Interviewer: What chemical problem does this site on a Clostridium cation transporter pose for a nanobody?

Designer: Acidic and basic side chains lie close together across loops, helices and a strand, so a charge that suits one spot may be repelled next door. The binding effects we discuss are predicted from structures that are themselves computed, and nothing is measured.

Interviewer: The target sequence, possibly a single domain, is: MNNEEKLELVLEGLNCAGCSAKIEDRVNKLEDVESASINFANKVLTIKFRNLNKKNIIMKDTRSIVNKLEPHVKVLERQKT

The starting nanobody is: QVQLVESGGGLVQAGGSLRLSCAASRRDSSISAMAWFRQAPGKEREFVAKIKVFNSYPTYGDSVKGRFTISRDKGKNTVYLQMDSLKPEDTAVYYCAARTFNDDYYDDYDFRYWGQGTQVTVSS

Numbering runs sequentially along each chain, without an antibody scheme. What does p.Phe54Tyr + p.Asp104Asn + p.Tyr105Trp do to the nanobody?

Designer: Predicted affinity is lower. CDR2 gains a hydroxyl, while CDR3 loses a charge and gains a larger ring. Neither this mutant nor the start has a reliable pose, so contacts offer no explanation.

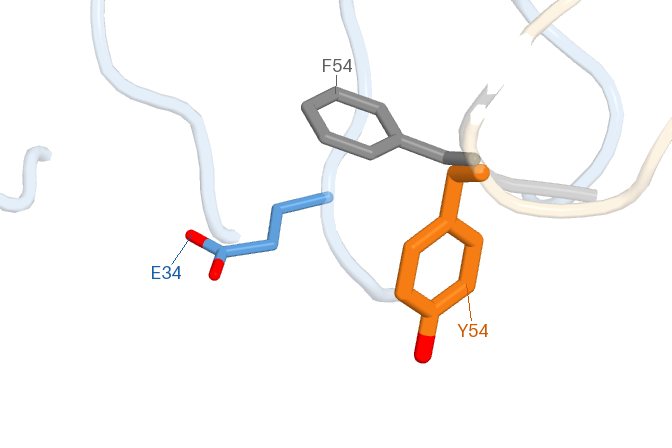
Overlay of p.Phe54Tyr with target Glu34; close-ups show old side chains in gray, new ones in orange and target residues in blue. The close-ups each come from a single predicted structure, whose polar contacts are dashed; a bond that most other predictions lack is treated as absent in the text.

Interviewer: And p.Ala33Lys + p.Lys50Asn + p.Phe101Lys?

Designer: It comes out behind the start in the prediction. Lysines enter CDR1 and CDR3 and one leaves CDR2, but the binder's placement stays uncertain.

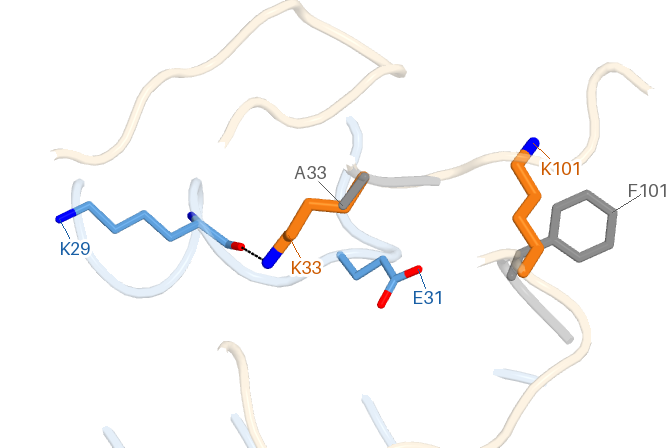
Overlay of p.Phe101Lys and p.Ala33Lys with target Lys29 and Glu31.

Interviewer: What about p.Lys52Ser + p.Tyr57Glu + p.Phe101Glu?

Designer: That is predicted to weaken binding. Two rings become acids and a positive charge disappears, with no dependable pose to show which matters.

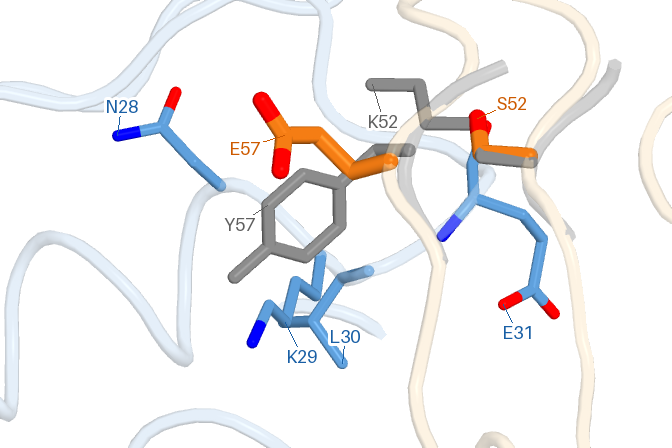
Overlay of p.Lys52Ser and p.Tyr57Glu with target residues Asn28 to Glu31.

Interviewer: How does p.Ala33Leu + p.Phe54Tyr + p.Tyr105Asn fare?

Designer: The predicted effect is negative. CDR1 gains bulk, CDR2 gains a hydroxyl and CDR3 loses a ring, leaving the docking unresolved.

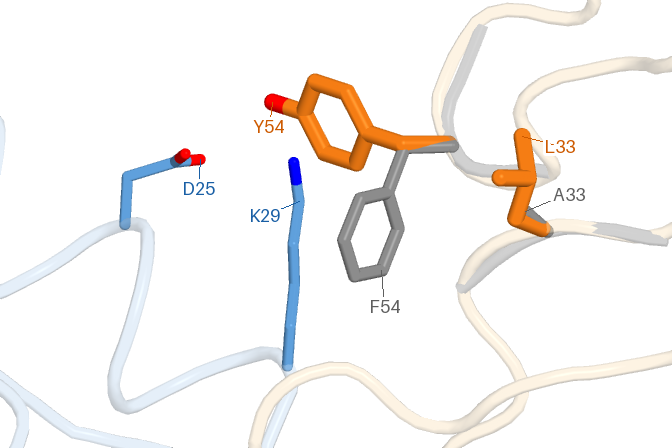
Overlay of p.Phe54Tyr and p.Ala33Leu with target Asp25 and Lys29.

Interviewer: And p.Ala33Ser alone?

Designer: It is expected to hurt. A small hydrogen-bonding group in CDR1 does not by itself settle the pose.

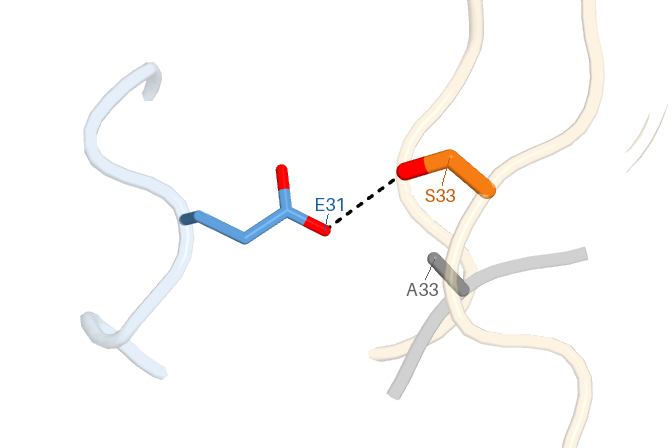
The p.Ala33Ser substitution with target Glu31.

Interviewer: What happens with p.Phe101Leu + p.Asp103Arg + p.Tyr105Asp?

Designer: Predicted affinity is lower than the start's. CDR3 loses two rings and has its charges rearranged, without yielding trustworthy contacts.

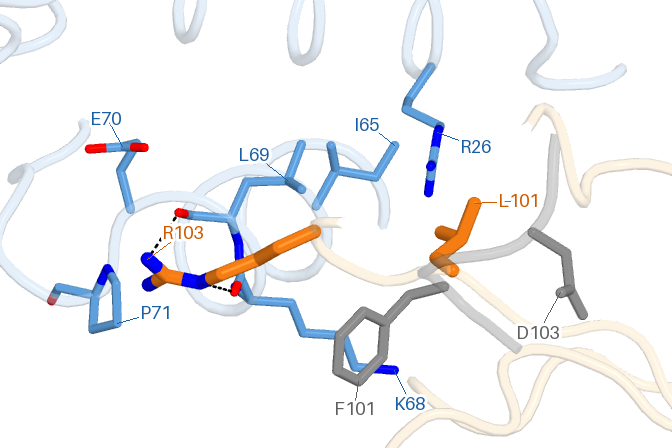
Overlay of p.Phe101Leu and p.Asp103Arg with target residues including Arg26, Lys68 and Glu70.

Interviewer: And p.Ser29Gly + p.Phe54Asn + p.Arg99Lys?

Designer: This mutant comes out behind in the prediction, so the start remains the current lead. It makes CDR1 more flexible, removes a CDR2 ring and swaps one CDR3 base for another, but its pose is too doubtful to interpret.

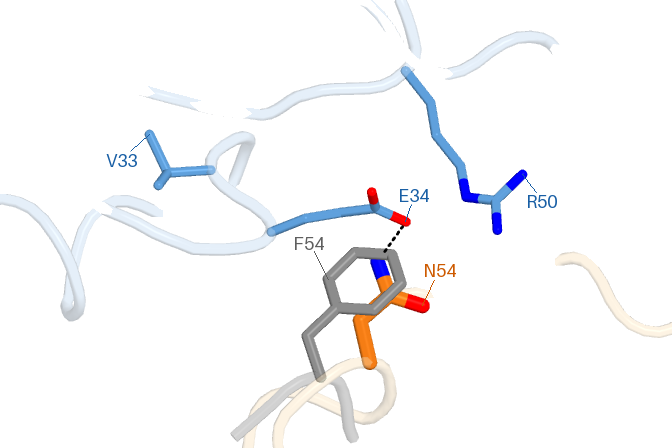
The p.Phe54Asn substitution with target Val33, Glu34 and Arg50.

Interviewer: What about p.Ala33Ser + p.Ser56Gly + p.Phe101Trp?

Designer: It is predicted to strengthen binding and becomes the current lead. A credible pose appears. Binder Ser33 hydrogen-bonds to target Glu31, while Trp101 in CDR3 rests against target Asp32, Val33, Glu34 and Arg50 and makes a backbone hydrogen bond with Asn51. Gly56 in CDR2 has no lasting contact. The broad indole plausibly anchors the loop. Serine was insufficient alone, but the three contributions cannot be separated.

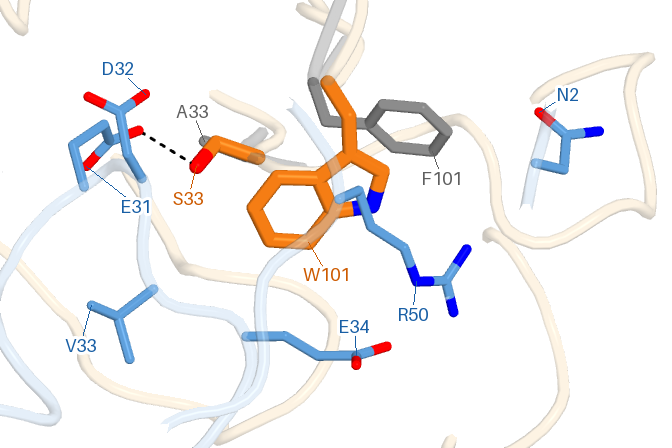
The p.Phe101Trp and p.Ala33Ser substitutions with target residues including Glu31 to Glu34 and Arg50.

Interviewer: On that background, what does p.Asn102Tyr do?

Designer: Predicted affinity is higher, and the tyrosine is kept. The CDR3 asparagine only grazed target Met1, Asn2 and Asn51, whereas the ring lies against target Arg50 and Asn51. Binder Phe54 also gains contact with that arginine. Aromatic faces pair well with arginine's flat, charged end, which may explain the gain.

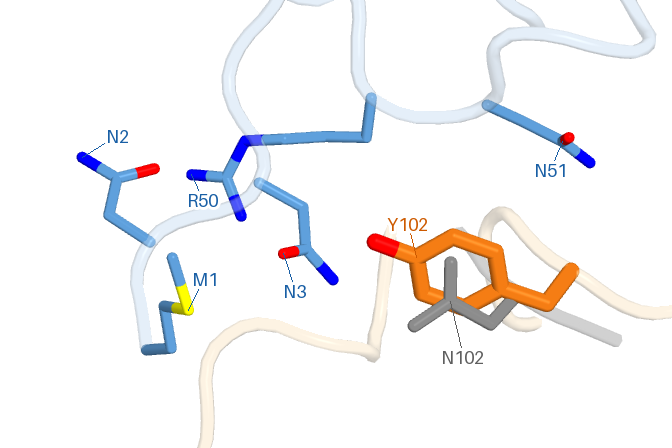
The p.Asn102Tyr substitution with target Met1 to Asn3, Arg50 and Asn51.

Interviewer: And p.Ser33Glu?

Designer: The predicted effect is strongly negative. Serine hydrogen-bonded to target Glu31, and with glutamate the pose is no longer reliable. A longer, negative side chain probably crowds and repels its former partner.

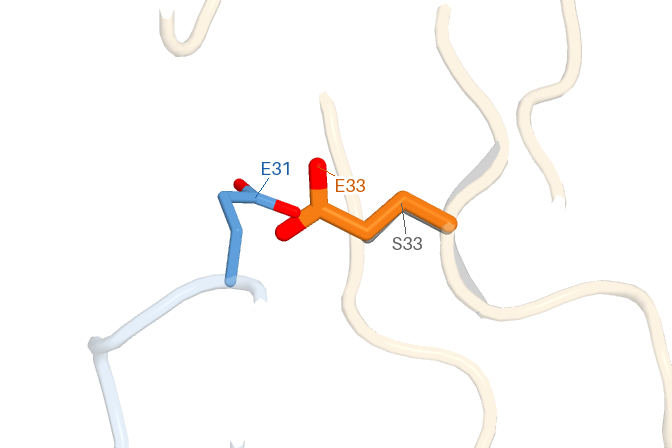
Overlay of p.Ser33Glu with target Glu31.

Interviewer: How about p.Ser29Thr + p.Arg99Glu + p.Trp101Asn?

Designer: It falls far behind the current lead in the prediction, with no credible pose. Binder Ser29 had hydrogen-bonded to target Arg50, Arg99 had formed a salt bridge with target Glu31, and Trp101 had covered the neighboring stretch. Reversing the charge and shrinking the ring to an amide are both plausible causes.

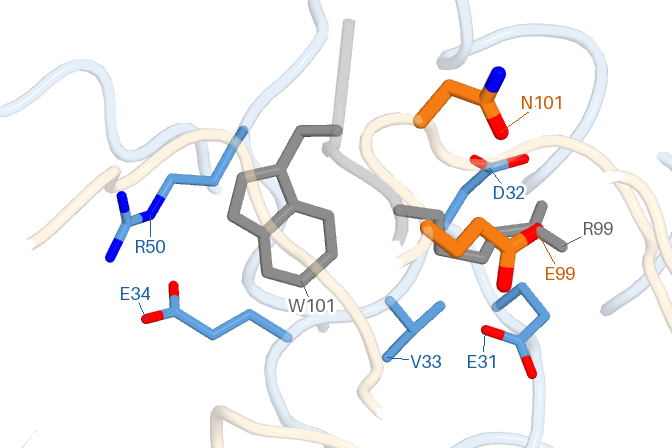
Overlay of p.Trp101Asn and p.Arg99Glu with target Glu31 to Glu34 and Arg50.

Interviewer: What about p.Lys52His + p.Phe54Tyr + p.Tyr57His + p.Asp108Gly?

Designer: Predicted affinity is much lower, and the pose becomes uncertain. In the current lead, Lys52 hydrogen-bonds to the backbone of target Asn28, Leu30 and Val33, something a shorter, mostly neutral histidine is unlikely to reproduce. Binder Phe54 lies against target Glu34 and Arg50, and Tyr57 against target Asp25, Asn28 and Lys29. Removing binder Asp108 might ease repulsion with target Glu31, but any such benefit is outweighed. No single substitution can be blamed.

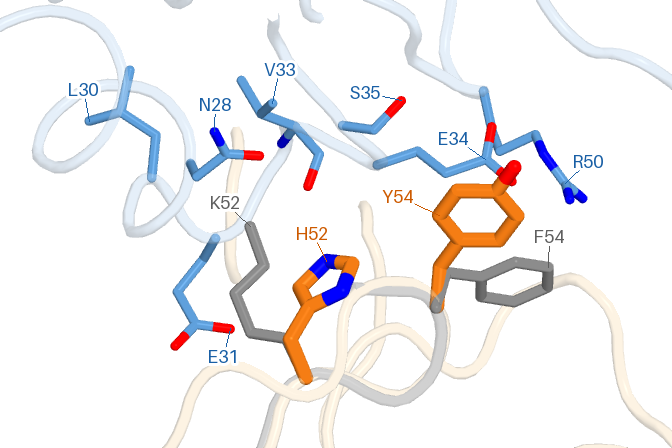
Overlay of p.Lys52His and p.Phe54Tyr with target residues including Asn28, Leu30, Val33, Glu34 and Arg50.

Interviewer: And p.Ser29Asp + p.Trp101Arg + p.Arg112Lys?

Designer: This is expected to hurt badly. No dependable pose remains. Binder Ser29 had bonded to target Arg50, while Arg112 had no stable contact. Replacing Trp101 removes a broad packing surface and could put a positive charge beside target Arg50, though that is an inference.

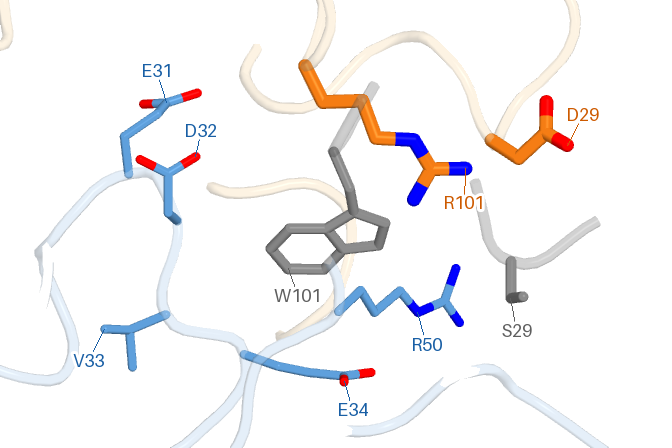
The p.Trp101Arg and p.Ser29Asp substitutions with target Glu31 to Glu34 and Arg50.

Interviewer: What does p.Pro58Trp + p.Tyr106Lys + p.Asp107Ser give?

Designer: It comes out ahead in the prediction and is now the current lead. Trp58 in CDR2 just brushes target Lys29, where proline had no steady contact. CDR3 positions 106 and 107 make no lasting contact before or after. Loop shape or overall charge may matter, but contacts do not explain the gain.

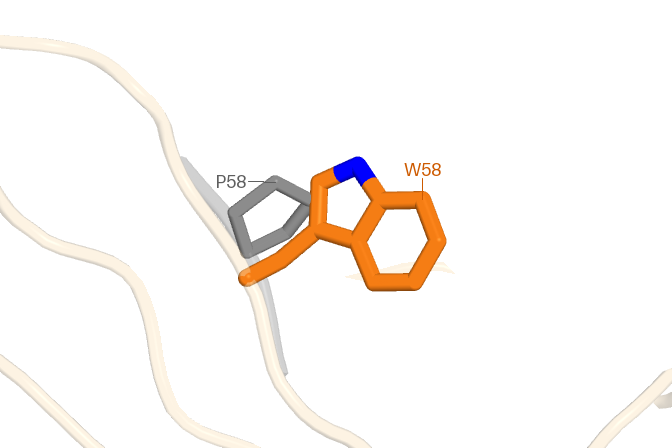
Close-up of p.Pro58Trp, with no target residue near enough to draw.

Interviewer: And p.Phe54Tyr by itself?

Designer: It is predicted to weaken binding, so phenylalanine stays. Either ring sits against target Glu34 and Arg50, leaving the difference unexplained by contacts. Perhaps the hydroxyl gives up water without finding a partner.

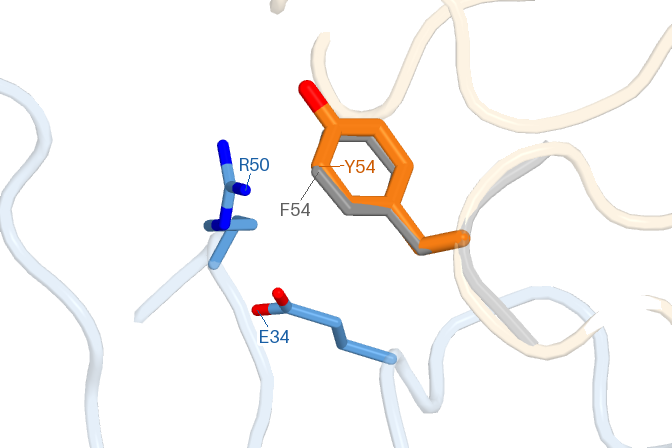
The p.Phe54Tyr substitution with target Glu34 and Arg50.

Interviewer: What about p.Ser29Asp + p.Val53Ile + p.Trp58Thr + p.Arg112Lys?

Designer: The predicted effect is positive, and all four are kept. Binder Asp29 only skims target Arg50, where serine made a hydrogen bond. Thr58 brushes target Lys29 as tryptophan did, and positions 53 and 112 still lack steady contacts, so the gain has no clear structural explanation. Since p.Ser29Asp and p.Arg112Lys are tolerated here, p.Trp101Arg looks the likelier cause of their earlier mutant's predicted loss, although the backgrounds differ.

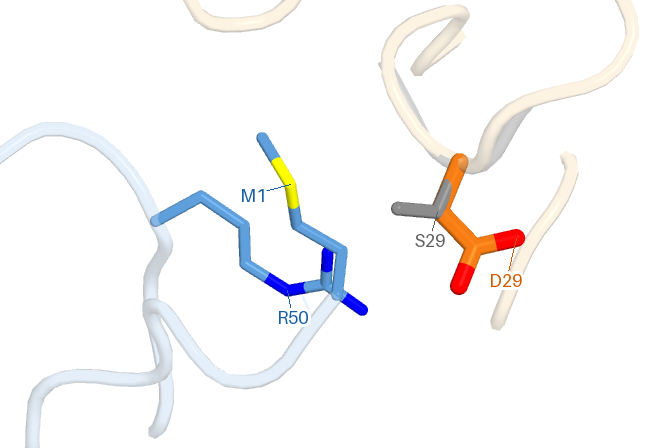
The p.Ser29Asp substitution with target Met1 and Arg50.

Interviewer: Which design is best overall?

Designer: That last mutant. Its predicted affinity is much higher than the start's, with moderate confidence in the modelled interface. Its sequence is: QVQLVESGGGLVQAGGSLRLSCAASRRDDSISSMAWFRQAPGKEREFVAKIKIFNGYTTYGDSVKGRFTISRDKGKNTVYLQMDSLKPEDTAVYYCAARTWYDDYKSDYDFKYWGQGTQVTVSS

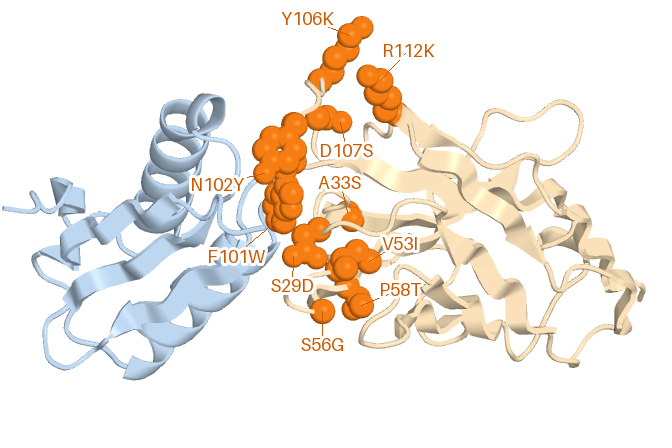
The final complex, with the target pale blue, the binder pale orange and side chains that differ from the start as orange spheres.

Interviewer: What does this target want from a binder?

Designer: The predictions favor surrounding target Glu31 with a small hydrogen-bond donor, binder Ser33, and positive partners, Lys50 and Arg99. They favor aromatic rings around target Arg50, supplied by binder Phe54, Trp101 and Tyr102. In CDR2, Lys52 and Asn55 offer hydrogen bonds to the target backbone, while Tyr57 lies along the helix and bonds to target Asp25. Several of these roles rest on modelled contacts or combined substitutions rather than single changes.

The predictions argue against an acid at binder position 33 and a hydroxyl on the ring at 54. Less directly, they also discourage an acid at 99, histidines at 52 and 57, and trading Trp101 for a polar or charged side chain.